Mutating a nanobody against an HTH-like domain-containing protein

The target is an HTH-like domain-containing protein from Alphaproteobacteria, possibly one domain of a longer chain.

Target sequence: MTTDQLAQILKGRYANAGRGLTVTSVHLFGIEFAEALKGHPLKEICAHANVPVSYHTEIHKGMKLSPFVTLKP

Starting nanobody, with residues numbered sequentially along the chain, as for the target: QVQLVESGGGLVQAGGSLRLSCAASGIDIFLYYLAWYRQDPGKQRALVARITPVDRTYYDDSVKGRFTISRDNAKNTVHLQMNSLKPEDTAVYYCNARRFGETDGYWGQGTQVTVSS

Every structure and every outcome described here is a computational prediction, and none has been measured.

1. Problem: Does Phe30Ile render the binder less effective at binding the target? Solution: Yes, it is predicted to be far less effective. In the starting design, the binder's Phe30, in CDR1, rests against the target's helical residues Gln5, Gln8 and Ile9. With isoleucine, the nanobody cannot be reliably placed on the target. A short, branched side chain probably cannot cover this stretch of helix as a flat ring does. The starting design remains the incumbent, the best so far.

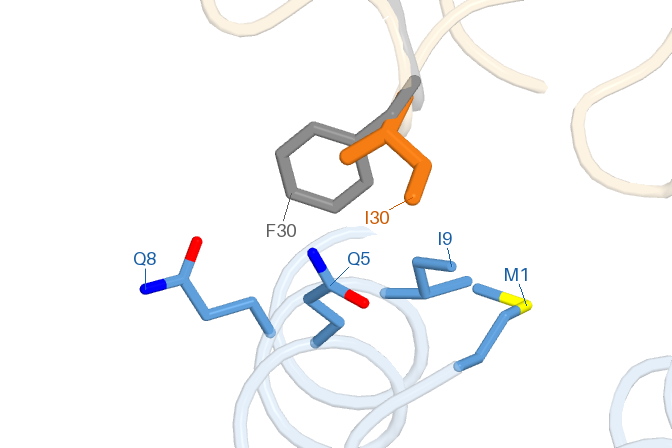
Phe30Ile beside the target's Met1, Gln5, Gln8 and Ile9, with the old side chain in gray, the new one in orange and target residues in blue. Here and below, any dashes link polar atoms that lie close in one sampled model; the text counts only contacts that most of the models share.

2. Problem: Is the combination of Leu31Phe, Val54Pro, Arg56Trp and Phe100Tyr harmful or helpful? Solution: Very harmful, according to the prediction. In the incumbent, Leu31 meets the target's Ile9, Val54 in CDR2 meets the target's Phe33, and Phe100 in CDR3 lies against the target's Arg13 and Leu28. The binder's Arg56 has no consistent partner. The variant finds no dependable binding position, but with three contacting residues changed together, no single mutation can be blamed. The incumbent stays.

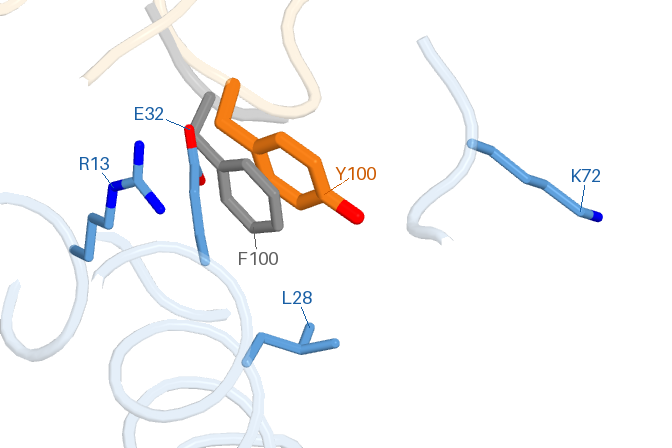
Phe100Tyr near the target's Arg13, Leu28, Glu32 and Lys72, with the variant laid onto the incumbent's pose.

3. Problem: Does Arg99Leu strengthen the binding of the binder to the target? Solution: Yes, it strengthens predicted binding. Arg99, in CDR3, only grazes the target's Asn16, and leucine makes no lasting contact at all. The binder's Arg50 also eases away from the target's Pro73. These contacts do not explain the gain, though shedding a flexible, charged side chain may favor the bound shape of the loop. The variant becomes the incumbent.

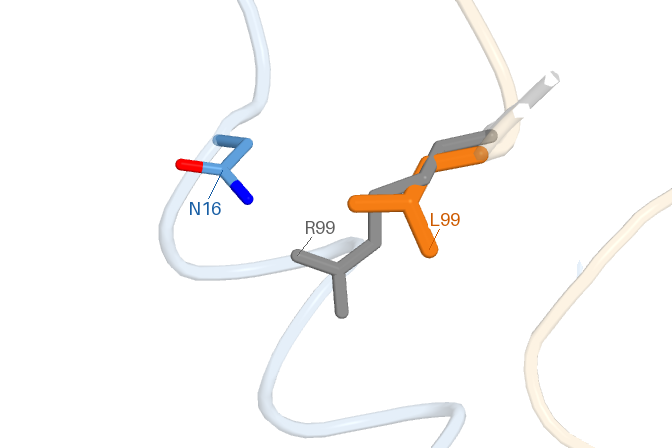
Arg99Leu shown with the target's Asn16.

4. Problem: With Leu31Tyr, is binding to the target tightened or loosened? Solution: Greatly loosened, by the look of the model. The incumbent's Leu31 nestles against the target's Gln8 and Ile9, whereas the tyrosine variant has no well-defined place on the target. A long, rigid ring may be too bulky this close to the helix, which would also fit the earlier variant carrying phenylalanine here. Leucine is kept.

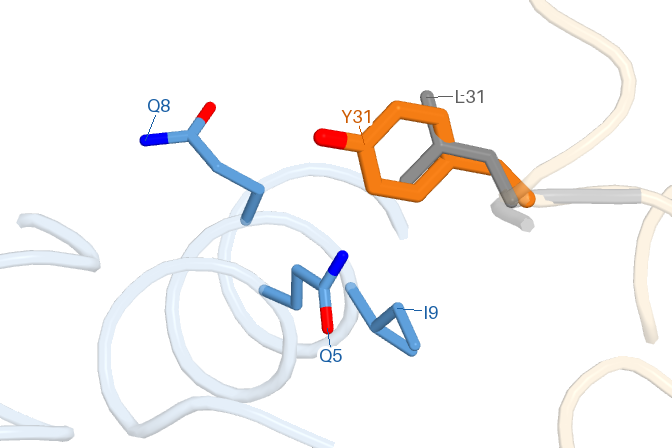
Leu31Tyr next to the target's Gln5, Gln8 and Ile9.

5. Problem: Is the Phe30Gly variant a gain, a loss or neutral with respect to binding? Solution: A large predicted loss. Glycine removes the whole side chain that covers the target's Gln5, Gln8 and Ile9, and the arrangement of the complex becomes uncertain. Lost nonpolar surface is a likely cause, and the extra backbone freedom of glycine may also unsettle CDR1. The incumbent is unchanged.

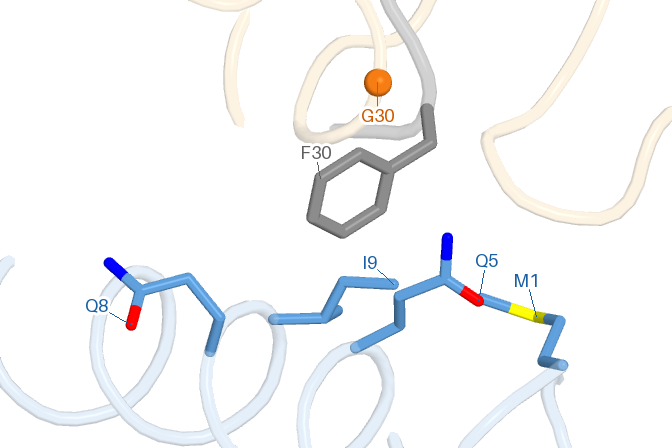
Phe30Gly with the target's Met1, Gln5, Gln8 and Ile9.

6. Problem: Does Phe30Leu render the binder less effective at binding the target? Solution: Yes, much less effective in the prediction. Leucine preserves the greasy character of phenylalanine, yet no trustworthy complex emerges to replace the ring's contacts with the target's Gln5, Gln8 and Ile9. Taken with the isoleucine result, this suggests that the position needs the reach and flat face of a ring as well as hydrophobicity. Phe30 stays.

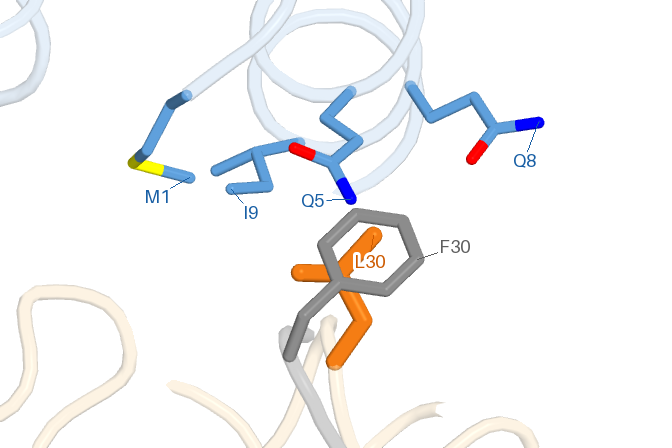
Phe30Leu alongside the target's Met1, Gln5, Gln8 and Ile9.

7. Problem: Is Tyr33His harmful or helpful? Solution: Apparently very harmful to predicted binding. The binder's Tyr33, in CDR1, forms hydrogen bonds with Arg13 and Glu32, two charged helical residues of the target. With histidine, the model cannot settle on a binding position. Histidine can make hydrogen bonds too, but it is shorter and probably cannot bring a polar atom to where the tyrosine hydroxyl sits. The mutation is discarded.

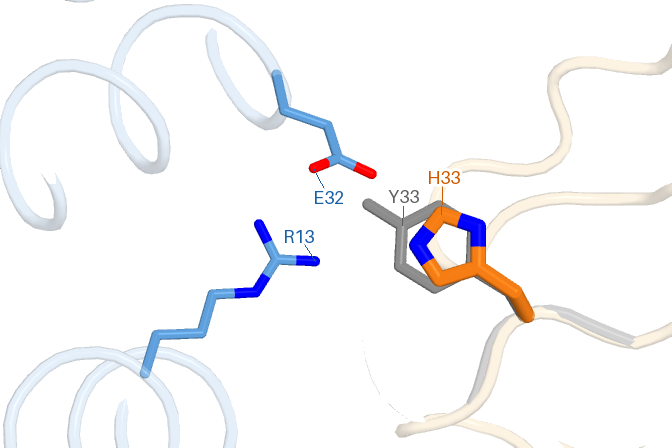
Tyr33His near the target's Arg13 and Glu32, with the variant superimposed on the incumbent's pose.

8. Problem: Do Phe30Trp, Tyr33Val, Arg50Met and Phe100Leu together strengthen binding to the target? Solution: No, predicted binding gets much weaker. The variant alters the rings that lie on the target's Gln5, Gln8 and Ile9 and on its Arg13 and Leu28, as well as a faint CDR2 contact with its Pro73. Valine also cannot make the side-chain hydrogen bonds of the binder's Tyr33. No convincing complex results, and the four effects cannot be separated. The incumbent stands.

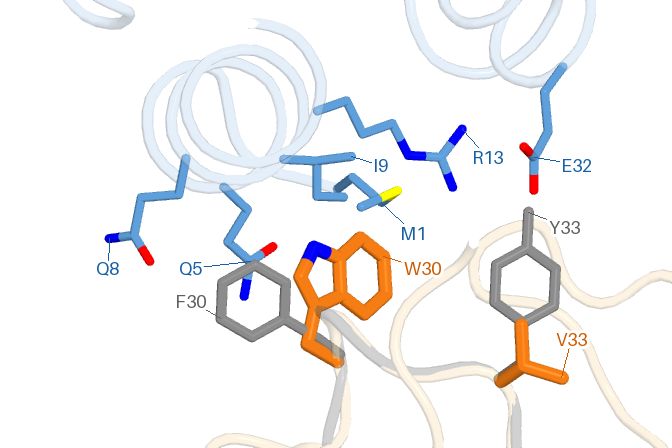
Phe30Trp and Tyr33Val with the target's Met1, Gln5, Gln8, Ile9, Arg13 and Glu32, the variant overlaid on the incumbent's pose.

9. Problem: With Tyr33Trp, is binding to the target tightened or loosened? Solution: Sharply loosened, going by the prediction. The tyrosine's hydrogen bonds to the target's Arg13 and Glu32 give way to a complex whose geometry is in doubt. Tryptophan offers a donor, but it sits at a different place on a wider ring. Since both a smaller and a larger aromatic residue fare badly, the exact placement of the polar group seems to matter. Tyrosine is retained.

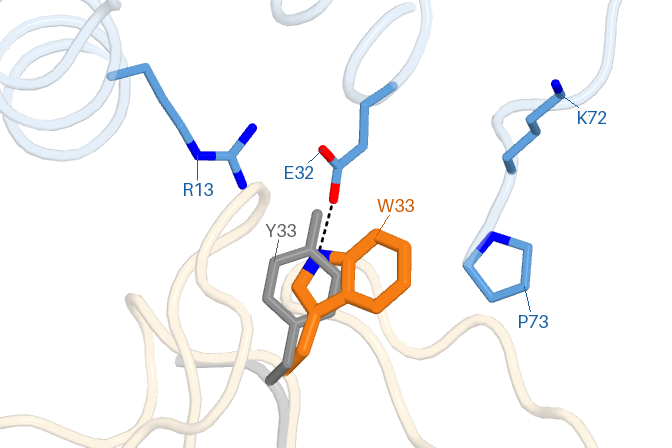
Tyr33Trp among the target's Arg13, Glu32, Lys72 and Pro73.

10. Problem: Is the Arg50Leu variant a gain, a loss or neutral with respect to binding? Solution: A predicted gain. Both arginine and leucine only brush the target's Pro73, the last residue of the chain shown. The binder's Tyr33 loses its hydrogen bond to the target's Arg13 but keeps the one to Glu32. The contacts offer no clear reason for the improvement, although an uncharged side chain may be a better neighbor for the nonpolar proline ring. The variant, carrying Leu50 and Leu99, is the new incumbent.

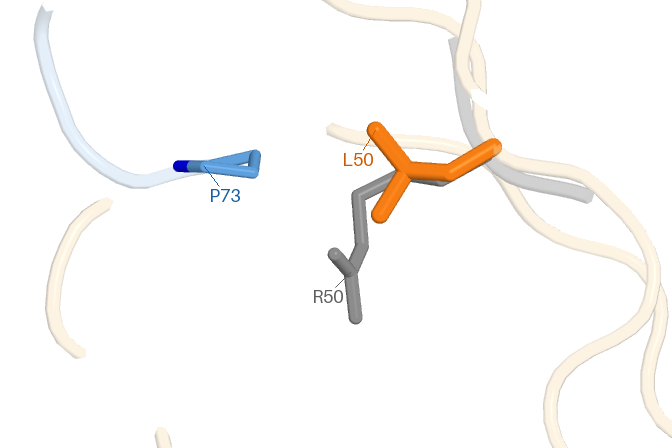
Arg50Leu beside the target's Pro73.

11. Problem: Does Pro53Leu render the binder less effective at binding the target? Solution: Yes, it is expected to be far less effective. Pro53, in CDR2, sits against the target's Phe33. Leucine keeps that contact and also reaches the target's Ile9, while the binder's Val54 loses touch with the target's Glu32. Proline may hold the loop in a useful shape, or leucine may push its neighbor aside, so a new contact need not be a benefit. Pro53 stays.

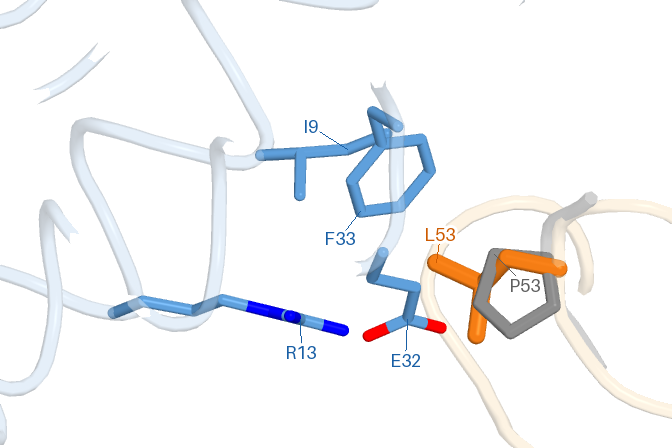
Pro53Leu with the target's Ile9, Arg13, Glu32 and Phe33.

12. Problem: Is Phe30Leu harmful or helpful now that the incumbent carries Leu50? Solution: Very harmful again, the prediction suggests. This time the modelled complex shows what is lost: phenylalanine spans the target's Gln5, Gln8 and Ile9, while leucine reaches only Gln5. Losing the hydrophobic Ile9 is plausibly the costly part, and the change in CDR2 does not make up for it. The incumbent keeps its ring.

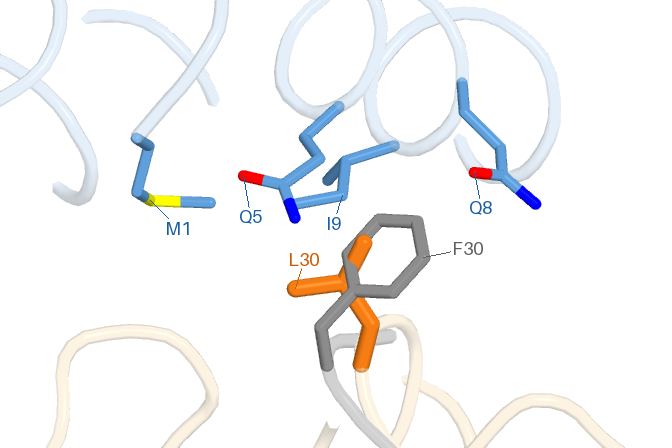
Phe30Leu, in the Leu50 background, near the target's Met1, Gln5, Gln8 and Ile9.

13. Problem: Does Tyr33Phe strengthen the binding of the binder to the target? Solution: No, computed binding gets far weaker. The incumbent's Tyr33 hydrogen-bonds to the target's Glu32 and leans on its Pro73, but the phenylalanine variant cannot be positioned with any certainty. Only the hydroxyl is removed, which makes this the clearest sign that the bond to Glu32 helps anchor the complex. The mutation is dropped.

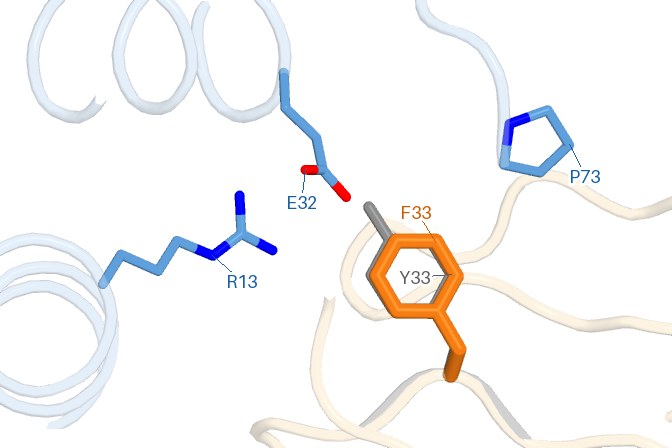
Tyr33Phe near the target's Arg13, Glu32 and Pro73, with the variant placed on the incumbent's pose.

14. Problem: With Asp28Glu, Phe30Tyr, Leu31Pro and Tyr58Phe, is binding to the target tightened or loosened? Solution: Tightened, by the look of the model. The binder's residue 28 has no regular target contact before or after. Tyr30 still covers the target's Gln5 and Ile9, and Pro31 still meets Ile9, though both positions give up Gln8. Phe58, in CDR2, lies against the target's Pro73 as tyrosine did. Proline may stiffen CDR1 while position 30 keeps its ring, but the contacts do not account for the gain, and no one mutation can be credited. All four pass into the new incumbent.

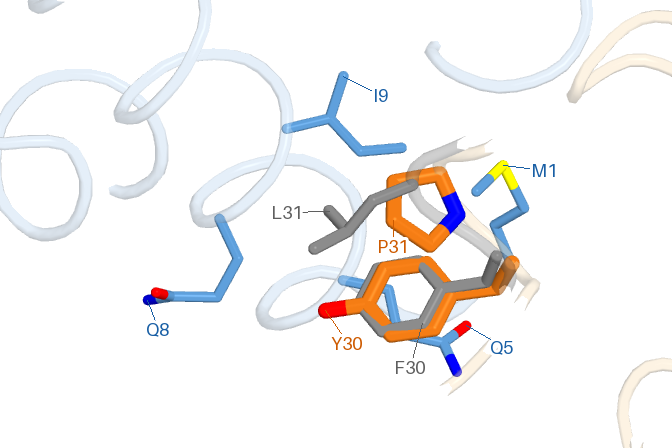
Phe30Tyr and Leu31Pro beside the target's Met1, Gln5, Gln8 and Ile9.

15. Problem: Is the variant with Tyr33Leu, Leu50Arg, Arg98Tyr and Phe100Tyr a gain, a loss or neutral with respect to binding? Solution: A heavy predicted loss. In the incumbent, Tyr33 hydrogen-bonds to the target's Glu32, and Arg98, in CDR3, to the backbone of the target's Pro73. Leu50 adjoins that proline, and Phe100 covers the target's Arg13 and Leu28. The variant has no credible bound arrangement. Replacing Tyr33 might be enough, judging by the single mutations there, so little follows about the other three. The incumbent holds.

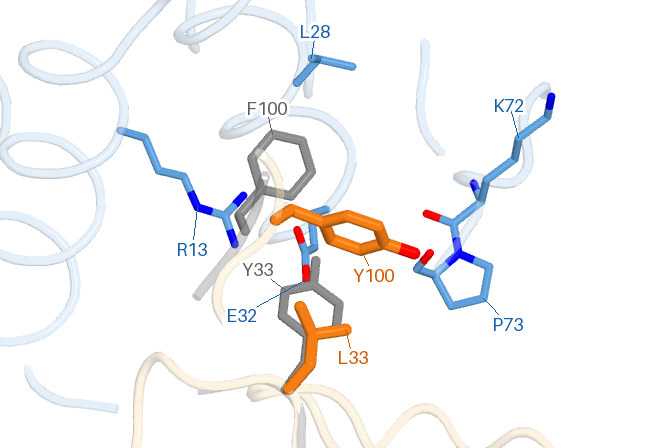
Phe100Tyr and Tyr33Leu with the target's Arg13, Leu28, Glu32, Lys72 and Pro73, the variant laid onto the incumbent's pose.

16. Problem: Do Tyr30Arg, Leu50Lys, Phe58Gln and Phe100Trp render the binder less effective at binding the target? Solution: Yes, far less effective as modelled. Charged or polar side chains replace the ring on the target's Gln5 and Ile9 and two nonpolar neighbors of its Pro73, while the ring on its Arg13 and Leu28 grows. Where the variant would sit is unclear. Poorer hydrophobic packing is a reasonable guess, though the cause is not isolated. None of the four is kept.

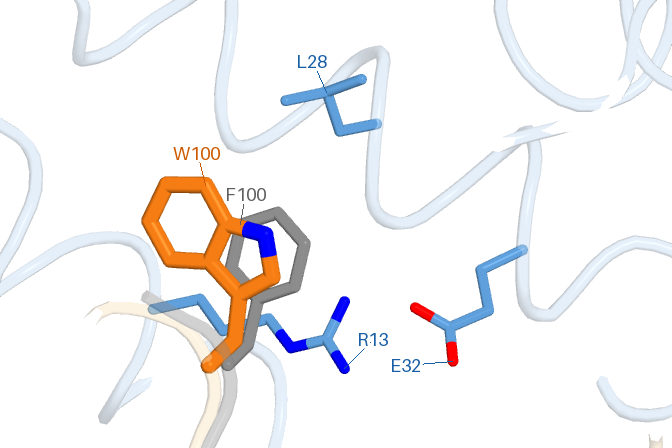
Phe100Trp near the target's Arg13, Leu28 and Glu32, with the variant superimposed on the incumbent's pose.

17. Problem: Is the combination of Tyr30Trp, Pro31Arg, Leu50Tyr and Val54Trp harmful or helpful? Solution: Very harmful, the computation indicates. In the incumbent, Tyr30 meets the target's Gln5 and Ile9, Pro31 its Ile9, Leu50 its Pro73 and Val54 its Phe33. Every replacement is larger, and the model no longer finds a reliable fit. Crowding is plausible, but it cannot be traced to one position. The incumbent is retained.

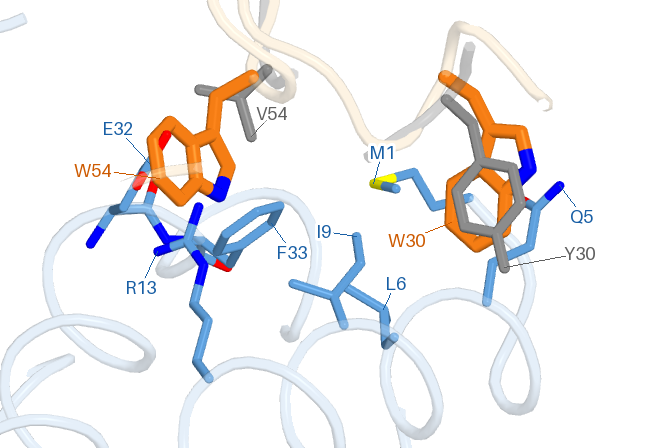
Val54Trp and Tyr30Trp with the target's Met1, Gln5, Leu6, Ile9, Arg13, Glu32 and Phe33, the variant overlaid on the incumbent's pose.

The best design overall is variant 14, which carries Asp28Glu, Phe30Tyr, Leu31Pro, Arg50Leu, Tyr58Phe and Arg99Leu. It is predicted to bind far better than the starting nanobody, and its interface is modelled with confidence.

Final sequence: QVQLVESGGGLVQAGGSLRLSCAASGIEIYPYYLAWYRQDPGKQRALVALITPVDRTFYDDSVKGRFTISRDNAKNTVHLQMNSLKPEDTAVYYCNARLFGETDGYWGQGTQVTVSS

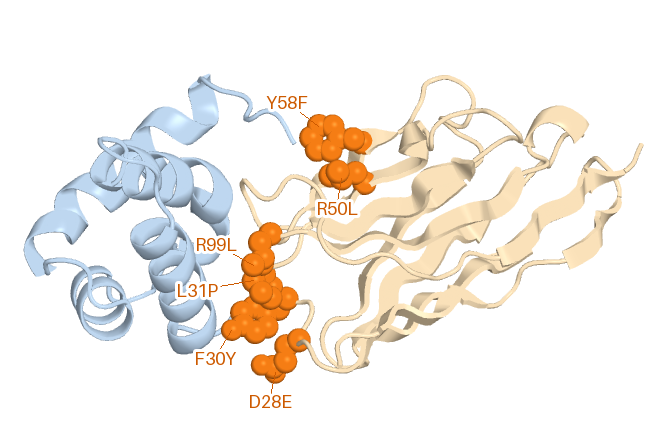
The whole final complex, with the target in pale blue, the binder in pale orange and the side chains that differ from the start as orange spheres.

For this target, the predictions most clearly favor two aromatic residues in the binder's CDR1. Position 33 wants tyrosine, whose hydroxyl reaches the target's Glu32, and position 30 wants phenylalanine or tyrosine lying across the target's Gln5 and Ile9. Beside them, a compact leucine or proline at position 31 suits the target's Ile9.

The binder's Pro53 and Val54 cover the target's Phe33, and its Phe100 covers the target's Arg13 and Leu28. Around the target's Pro73, the favored design sets the nonpolar Leu50 and Phe58 together with Tyr33, while Arg98 supplies a backbone hydrogen bond. Positions 54, 58, 98 and 100 are only ever changed in groups, so their preferences are less certain.

The predictions prefer leucine to arginine at the binder's positions 50 and 99, even though neither change immediately adds a contact. They disfavor glycine or branched aliphatic residues at position 30, tyrosine at 31, leucine at 53 and every tested replacement for the binder's Tyr33, even phenylalanine.